Nanobody recognition of SPRY domain-containing protein 7

The target was SPRY domain-containing protein 7 from Bdelloidea.

Target sequence: MLSYIKDACCLRILRGASYANNIVIHRPEVSLDTSRMGQDVVVVKNGRRLCGTGGAISNAPIVQNKAYFEVKLQTQGVWGVGLGTRRVNLSKVPLGYDSDSWILQHSGEIKHDSKLLGQIKTPIEEGDVIGFAYDHELFRIFINGQEQEPAVRISTRTTVFPVFYVDEGAILDIQFGTFYYPPPEGGFDRILLEKSLL

Starting nanobody, numbered sequentially along the chain: QVQLVESGGGLVQAGGSLRLSCAASGFTISDHNTWWYRQAPGKEREWVAAIIPPGGQTWYADSVKGRFTISRDNAKNTVYLQMNSLKPEDTAVYYCNVVVDSPDEGLSSYWGQGTQVTVSA

This is the structural model for those sequences.
């Protein structure tokens, strides 16, 4: 009885306390923008899991020279991941059919403005980790750390954000800061908030 | 409790070798992605090598490729970094990092305390 009360209370406080393990400056972090989501999309697991039906967008644009992010395919279905403008329509699934998005779709097709920009040959399966590197010219795709062909040329004057969509039971886990695989060489890093640059 | 303890650092002349160890307790190290990072004075922490399950596939930064080898001894629950042909620019604190994918908490990162490597000209 005595240990029951002490263990439950102390362990929660110690485990939940941000000051215990937060000496390292790894915050603030990019996350999904919970104020801008498709009507039927659901974000869970502290902003890292996307399910339901619809689109989501990061809370930060890619303004740094070389950016990397990942998704893990938790559950198959209809899904897509890529880049979008601020004007992207997150209620419209699938994305990639207007000028506001450049999307790798679950089929391996890469779409923009209803045009096929490329096709990834490696099948993307449940449990796979898909990495994305963007340097304002090339959009490069990785499956489980292995770079895929083709790299896609995305050169736009419009500010772009990571964008995501799910349908048909697909579940995506999104990694902005802690990754399964190394970012590619040449100075690629996690997406940074402008304020964290200071 | 998850713990990572690095060892094997020290002072060595250029062209020499060191082997770093990362001993894990509280979990099975071969089930998770293990990384070696380094941080030189006044610089950002950078990754240098990784070993990733299930097959133990290895990854190296271009600056160390061909000179460093990451490996794992599952019986000792330990990951190693063999560093050969050391250069003064390899001088840094070396950190072991383990990335754990938890269904309840998501992707978590655990760090050792680091071990100093100093390479003299």
């Amino acid at each position: 009885m005595l240990s029951y009360i002490k263990d439950a209370c102390c362990l929660r406080i110690l485990r939940g306390a941000s000051y215990a393990n937060n000496i390292v400056i790894h915050r603030p972090e990019v996350s999904l923008d919970t104020s801008r989501m498709g009507q039927d999309v659901v974000v869970v697991k502290n902003g890292r899991r996307l399910c339901g039906t619809g689109g989501a967008i990061s809370n930060a644009p890619i303004v740094q020279n070389k950016a990397y992010f990942e998704v893990k395919l938790q559950t198959q279905g209809v899904w897509g991941v890529g880049l979008g403008t601020r004007r992207v329509n997150l209620s419209k699934v699938p994305l990639g059919y207007d000028s506001d998005s450049w999307i790798l779709q679950h089929s391996g097709e890469i779409k923009h403005d209803s045009k096929l920009l490329g096709q990834i040959k490696t099948p993307i399966e449940e449990g796979d980790v898909i990495g994305f590197a963007y340097d304002h010219e090339l959009f490069r795709i990785f499956i489980n750390g292995q770079e895929q062909e083709p790299a896609v040329r995305i050169s736009t004057r419009t500010t772009v954000f990571p964008v995501f969509y799910v349908d048909e039971g697909a579940i995506l886990d999104i990694q902005f800061g802690t990754f399964y695989y190394p970012p590619p060489e040449g100075g690629f890093d996690r997406i940074l908030l402008e304020k964290s640059l200071l | 409790q998850v713990q990572l303890v690095e060892s094997g650092g020290g002072l060595v002349q250029a062209g020499g070798s060191l082997r770093l160890s990362c001993a894990a307790s509280g979990f099975t190290i071969s089930d998770h992605n293990t990384w070696w990072y380094r941080q030189a004075p006044g610089k950002e922490r950078e990754w240098v090598a990784a070993i990733i399950p299930p097959g133990g596939q290895t990854w190296y930064a271009d600056s160390v490729k061909g000179r460093f080898t990451i490996s794992r001894d599952n019986a000792k629950n330990t990951v190693y970094l063999q560093m050969n042909s050391l250069k003064p620019e390899d001088t840094a604190v070396y950190y072991c990092n383990v990335v754990v994918d938890s269904p309840d908490e998501g992707l978590s990162s655990y760090w050792g305390q680091g071990t100093q490597v100093t390479v003299s000209a």

All structures, and all judgments of whether a mutation strengthened, weakened or preserved binding, were computed rather than measured.

Step 1. In the binder's CDR3 loop, Val99 was changed to Leu and Pro103 to Glu. Val99 had rested against target Thr178, while Pro103 had no stable partner. The predicted effect on binding was favorable, and the variant became the current lead. Leu99 grazed target Thr178, Phe179 and Tyr180, and Glu103 made a backbone hydrogen bond to target Lys45, although binder Leu107 lost its packing against target Phe179. Either the longer hydrophobic side chain or the new bond may have helped.

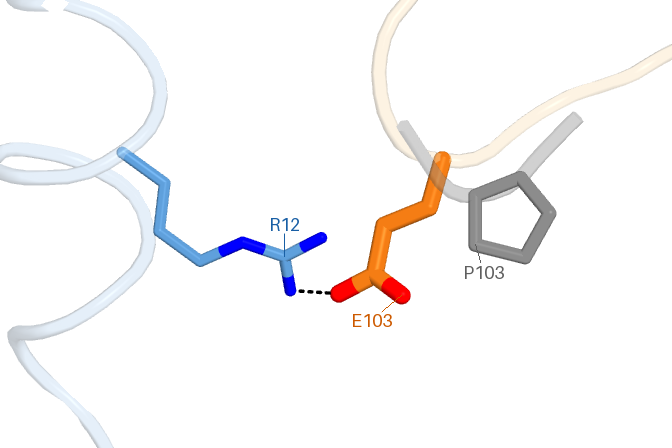
Pro103 to Glu, with the old binder overlaid on the new pose, the old side chain gray, the new one orange and target Arg12 blue. Throughout, dashed lines are the polar contacts of just the one model drawn; a bond that most other predictions lack is treated as absent in the text.

Step 2. The mutations were Ile52 to Leu in CDR2 and Asp101 to Glu, Asp104 to Gly and Gly106 to Pro in CDR3. Ile52 had contacted target Tyr181, and Asp101 had formed a salt bridge with target Lys72 and a hydrogen bond to Tyr180. Asp104 had bonded to target Arg12 and Lys45, and Gly106 had brushed target Lys45 and Arg48. As long as this set was included, the binder was predicted to fall far short of the current lead. Leu52 and Glu101 kept similar contacts and Pro106 lay against target Lys45 and Arg48, but the pose moved, and Gly104 offered only backbone bonds to target Arg12 and Arg49. The lost salt bridge or altered loop flexibility may have been responsible.

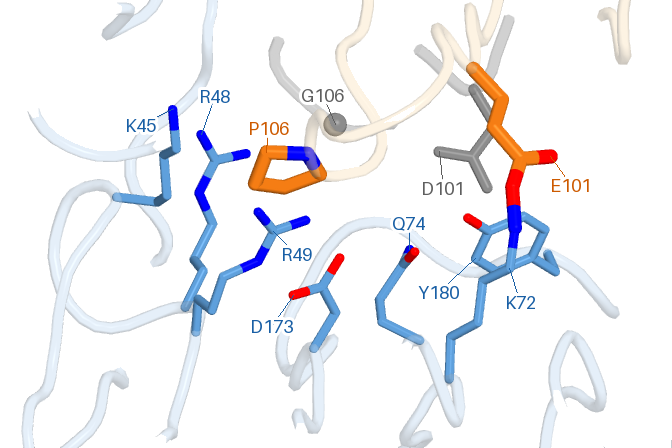
Asp101 to Glu and Gly106 to Pro, with target Lys45, Arg48, Lys72 and Tyr180 among the residues drawn.

Step 3. Asp101 to Ser and Asp104 to Ile removed the binder carboxylates that had paired with target Lys72 and Arg12. The predicted affinity trailed far behind that of the current lead. No reliable pose emerged, so a need for these acidic groups could only be suspected.

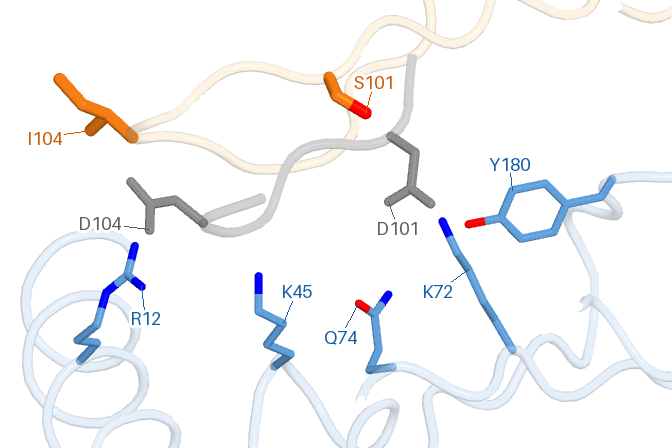
Asp101 to Ser and Asp104 to Ile, overlaid on the earlier pose, with target Arg12, Lys45, Lys72, Gln74 and Tyr180.

Step 4. The binder received Trp35 to Tyr, Trp59 to Tyr, Asp101 to Gln and Leu107 to Tyr. Both tryptophans had covered target Tyr181 and Pro182, Asp101 had engaged target Lys72 and Tyr180, and Leu107 had lain against target Thr178 and Tyr180. Should these mutations be adopted, the prediction ran, the target would be held much more weakly. The variant could not be placed with confidence. Smaller, more polar rings may have covered the target poorly, but no single mutation could be blamed.

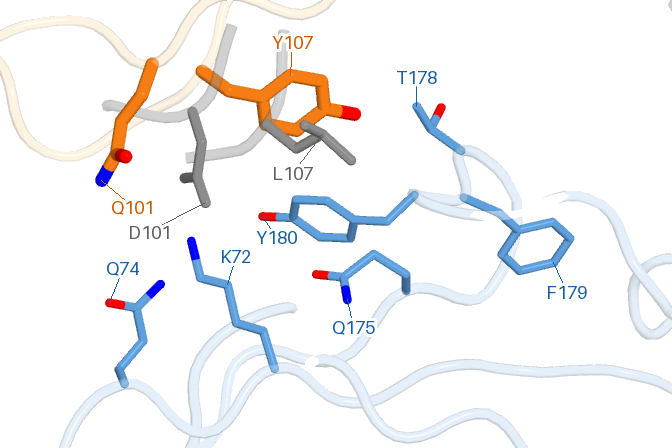
Leu107 to Tyr and Asp101 to Gln, overlaid on the earlier pose, with target Lys72, Gln74, Gln175, Thr178, Phe179 and Tyr180.

Step 5. Ser109 to His altered a CDR3 residue that had only skimmed target Thr178. The result was a likely better binder by computation, and it became the current lead. His109 lightly touched target Asn22, Ile23, Val24 and Thr178. In the shifted pose, binder Leu99 settled against target Tyr180, and binder Asp101 exchanged target Lys72 for Arg48 while nearing the like-charged Asp173. The larger side chain may have acted mainly by reseating the loop.

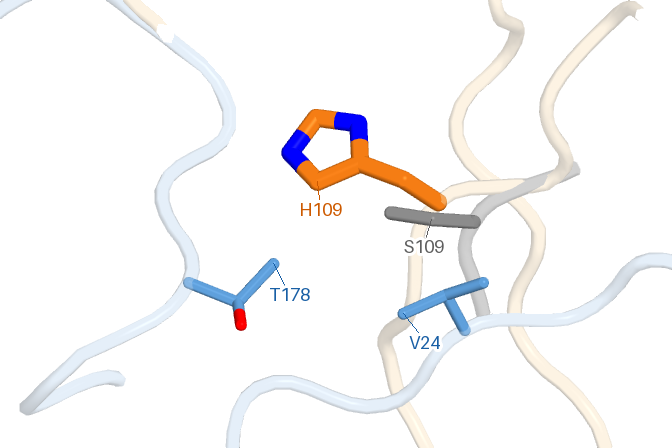
Ser109 to His, with the old binder overlaid on the new pose, beside target Val24 and Thr178.

Step 6. Leu99 to Val restored the starting residue where the binder's leucine had met target Tyr180. If this mutation was made, the binder was expected to bind far worse than the current lead. Val99 only grazed target Phe179, the pose shifted, and binder Asp101 returned from target Arg48 to Lys72. The shorter, beta-branched valine apparently could not support the same loop arrangement.

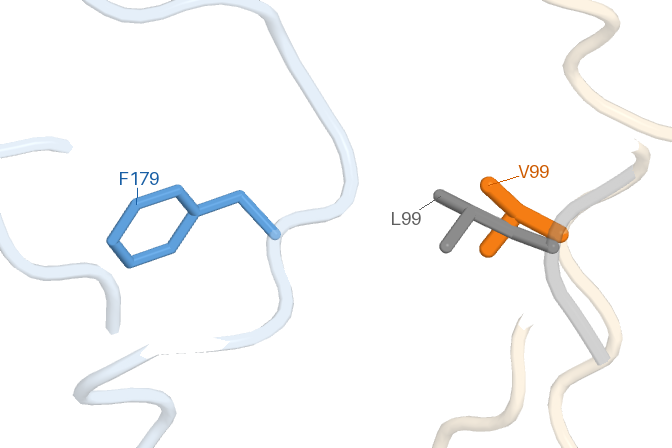
Leu99 to Val, with the old binder overlaid on the new pose, beside target Phe179.

Step 7. His109 to Ala removed the binder ring that had brushed target Asn22, Ile23, Val24 and Thr178. The computed effect on binding was detrimental, and the current lead stood. Ala109 made no lasting contact, and as the pose moved, binder Leu99, Asp101 and Leu107 lost interactions with target Tyr180, Arg48 and Gln175, respectively. In this sequence, the histidine seemed to help position its neighbors.

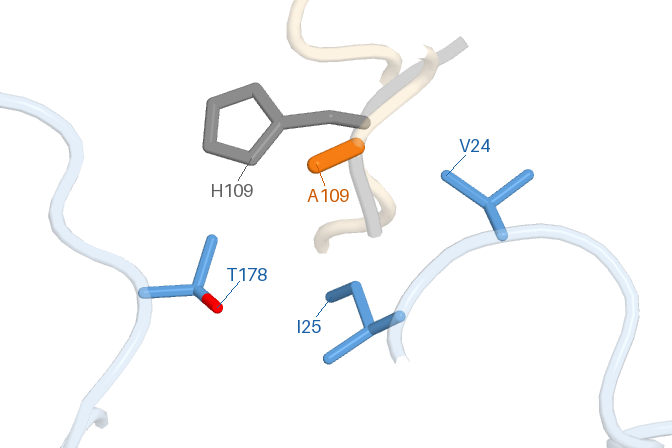
His109 to Ala, with target Val24, Ile25 and Thr178.

Step 8. His109 to Ala was combined with Ile29 to Val, Ser102 to Thr and Ser108 to Thr. Binder Ile29, in CDR1, had no stable contact. In CDR3, Ser102 had grazed target Lys45, Ser108 had grazed target Ile23 and Thr178, and His109 had made the same light contacts as before. With all four included, the variant was predicted to outbind the current lead, and it took its place. Thr102 made a backbone hydrogen bond to target Lys45, and binder Glu105 gained packing and a hydrogen bond with target Asn46. Binder Asp101 now paired with target Lys45 instead of Arg48, and binder Leu99 lost its packing against target Tyr180. Val29 and Thr108 had no steady partners, and Ala109 just reached target Thr178. Since alanine alone had been unfavorable, its companions probably compensated, perhaps through the new polar contacts.

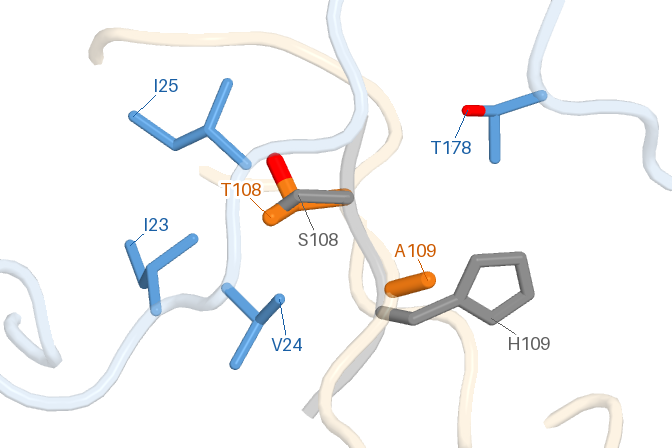
His109 to Ala and Ser108 to Thr, with target Ile23, Val24, Ile25 and Thr178.

Step 9. Ser30 to Gly in CDR1 accompanied Pro53 to Ile in CDR2. Ser30 had lacked a regular partner, and Pro53 had scarcely reached target Tyr181. The modelled affinity roughly equalled that of the current lead, which was retained. The pose shifted, but neither new residue engaged the target, suggesting that both positions were peripheral.

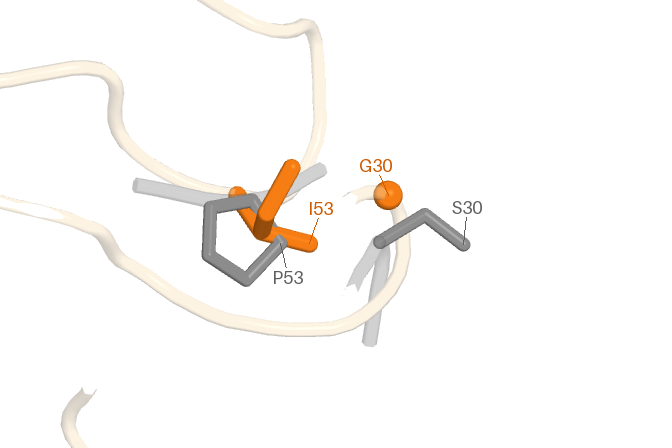
Pro53 to Ile and Ser30 to Gly, with no target residue near enough to draw.

Step 10. The binder mutations were Trp35 to Gln, Pro53 to Ile, Glu103 to Leu and Glu105 to Gln. Trp35 had covered target Tyr181 and Pro182, Pro53 and Glu103 had skimmed target Tyr181 and Lys45, respectively, and Glu105 had bonded to target Asn46 and Arg48. Were this set adopted, the target was expected to be held far more weakly than by the current lead. In the shifted pose, Gln35 and Ile53 made no stable contact, Leu103 still skimmed target Lys45, and Gln105 kept target Asn46 but lost the backbone bond to Arg48. Loss of the tryptophan's broad surface was a plausible cause, though it was not tested alone.

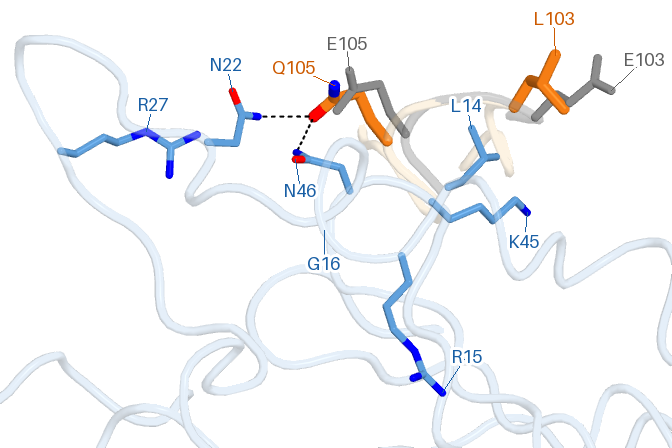
Glu105 to Gln and Glu103 to Leu, with target Arg15, Arg27, Lys45 and Asn46 among the residues drawn.

Step 11. Gly56 to Asp added a charge at a CDR2 position with no steady target contact. Computation marked this as a likely poorer binder than the current lead. Asp56 also found no partner, so its contacts did not explain the result. The pose moved and binder Glu105 lost its packing against target Asn46, perhaps because CDR2 relied on glycine's backbone freedom.

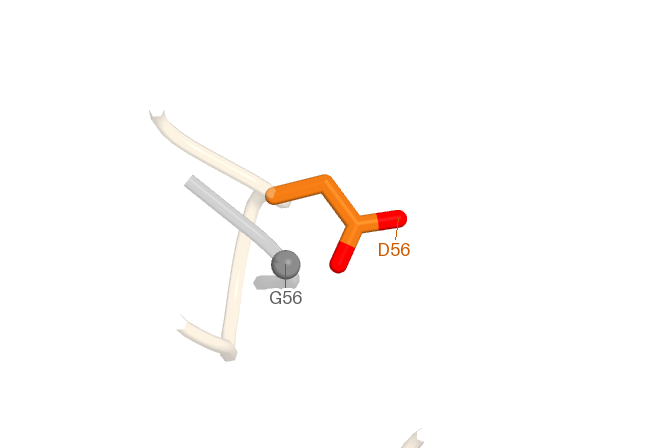
Gly56 to Asp, with no target residue close enough to show.

Step 12. Asn33 to Gly in CDR1 came with Thr102 to Lys, Thr108 to Ser and Tyr110 to Phe in CDR3. Asn33 had hydrogen-bonded to the backbone of target Tyr180, Thr102 had made its backbone bond to target Lys45, and the other two had no stable partners. If these mutations were made, binding was predicted to be worse than with the current lead. Both bonds disappeared in a shifted pose, as did the one from binder Glu105 to target Asn46. These losses apparently outweighed gains that included a light touch of Phe110 on target Ser18 and a hydrogen bond from binder Gln57 to target Gln146.

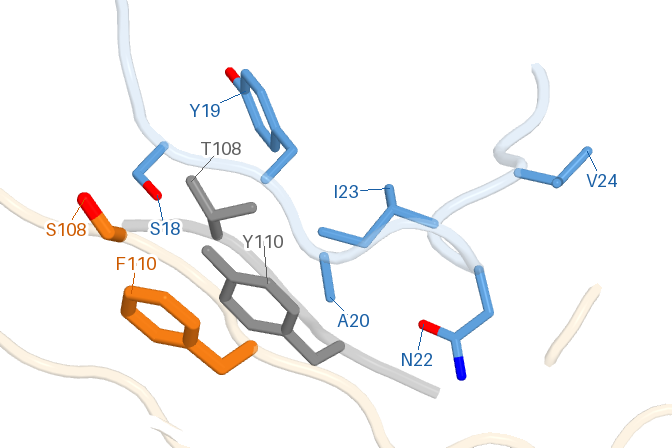
Tyr110 to Phe and Thr108 to Ser, with target Ser18, Tyr19, Ala20, Asn22, Ile23 and Val24.

Step 13. Gly56 to Asp was paired with Thr58 to Leu, at CDR2 positions that had both lacked lasting target contacts. The predicted effect on binding was strongly detrimental relative to the current lead. The pose shifted, yet neither new residue engaged the target. The larger loss than with Asp56 alone suggested an added, indirect cost from Leu58, possibly through loop shape.

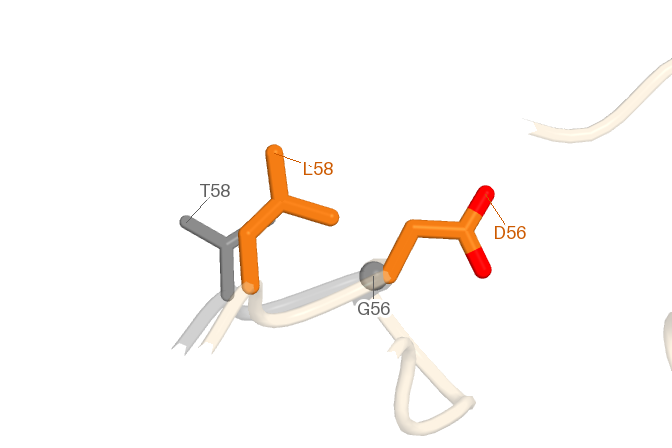
Gly56 to Asp and Thr58 to Leu, with no target residue within drawing range.

Step 14. Pro53 to Ile was tried alone, replacing the binder proline that had grazed target Tyr181. With this mutation included, the binder was predicted to track the current lead closely, and the change was not carried forward. The pose moved and Ile53 had no steady partner, implying that the proline's faint contact contributed little.

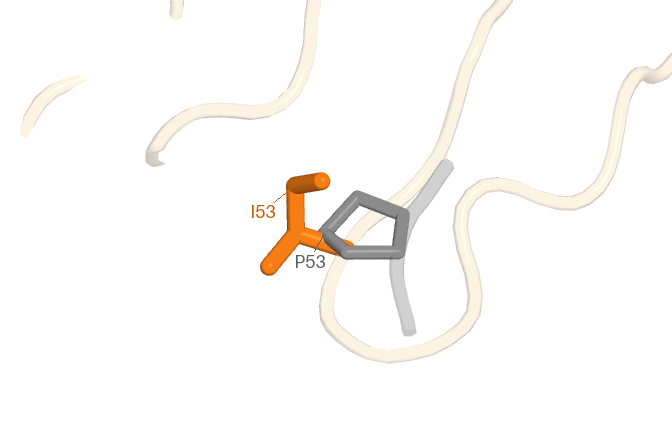
Pro53 to Ile, with no target residue near enough to draw.

Step 15. Asp104 to Gly and Tyr110 to His altered CDR3, where Asp104 had lightly touched target Lys45 and Asn46 and Tyr110 had no stable contact. The computed affinity fell far below that of the current lead, and no dependable pose was found. The sparse earlier contacts did not explain so large a loss, although either residue might have helped to shape the loop.

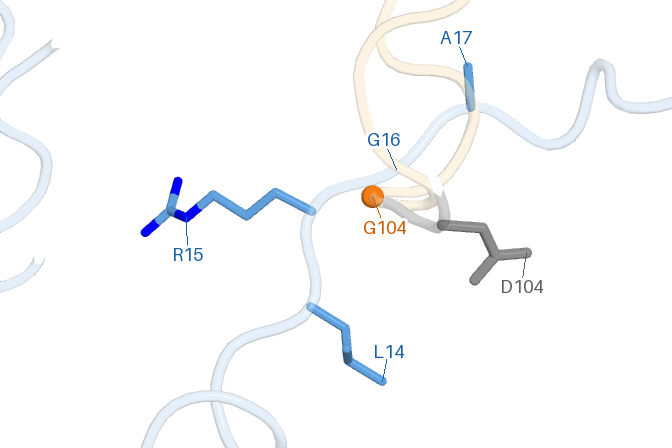
Asp104 to Gly, overlaid on the earlier pose, with target Leu14, Arg15, Gly16 and Ala17.

The best design was that of step 8, which carried Ile29 to Val, Val99 to Leu, Ser102 to Thr, Pro103 to Glu, Ser108 to Thr and Ser109 to Ala. It was predicted to bind far better than the starting nanobody, through a confidently modelled interface.

Final sequence: QVQLVESGGGLVQAGGSLRLSCAASGFTVSDHNTWWYRQAPGKEREWVAAIIPPGGQTWYADSVKGRFTISRDNAKNTVYLQMNSLKPEDTAVYYCNVLVDTEDEGLTAYWGQGTQVTVSA

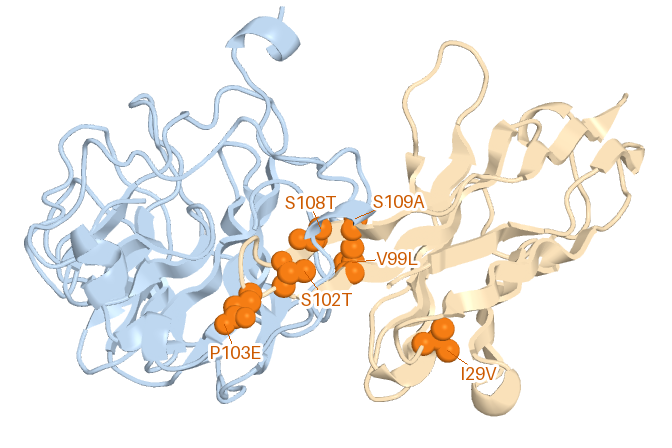
The final complex, with the target pale blue, the binder pale orange and side chains that differ from the start as orange spheres.

The predictions favored a binder that covered the target's Thr178 to Pro182 loop with large nonpolar side chains. Binder Trp35, Trp47, Ile52 and Trp59 gathered around target Tyr181 and Pro182, binder Leu107 lay against target Gln175, Thr178, Phe179 and Tyr180, and binder Asn33 bonded to the loop's backbone. Beside this patch they favored a polar, acidic CDR3, with Asp101 and Thr102 engaging target Lys45 and Glu105 engaging target Asn46 and Arg48.

Among single binder mutations, the predictions preferred Leu to Val at 99 and Gly to Asp at 56, and accepted Pro or Ile at 53. Ala at 109 was unfavorable alone but acceptable with accompanying changes. They disfavored every combination that replaced binder Asn33, Trp35, Thr58, Trp59, Asp101, Asp104 or Tyr110, so these residues appeared safer to keep, although none was tested in isolation.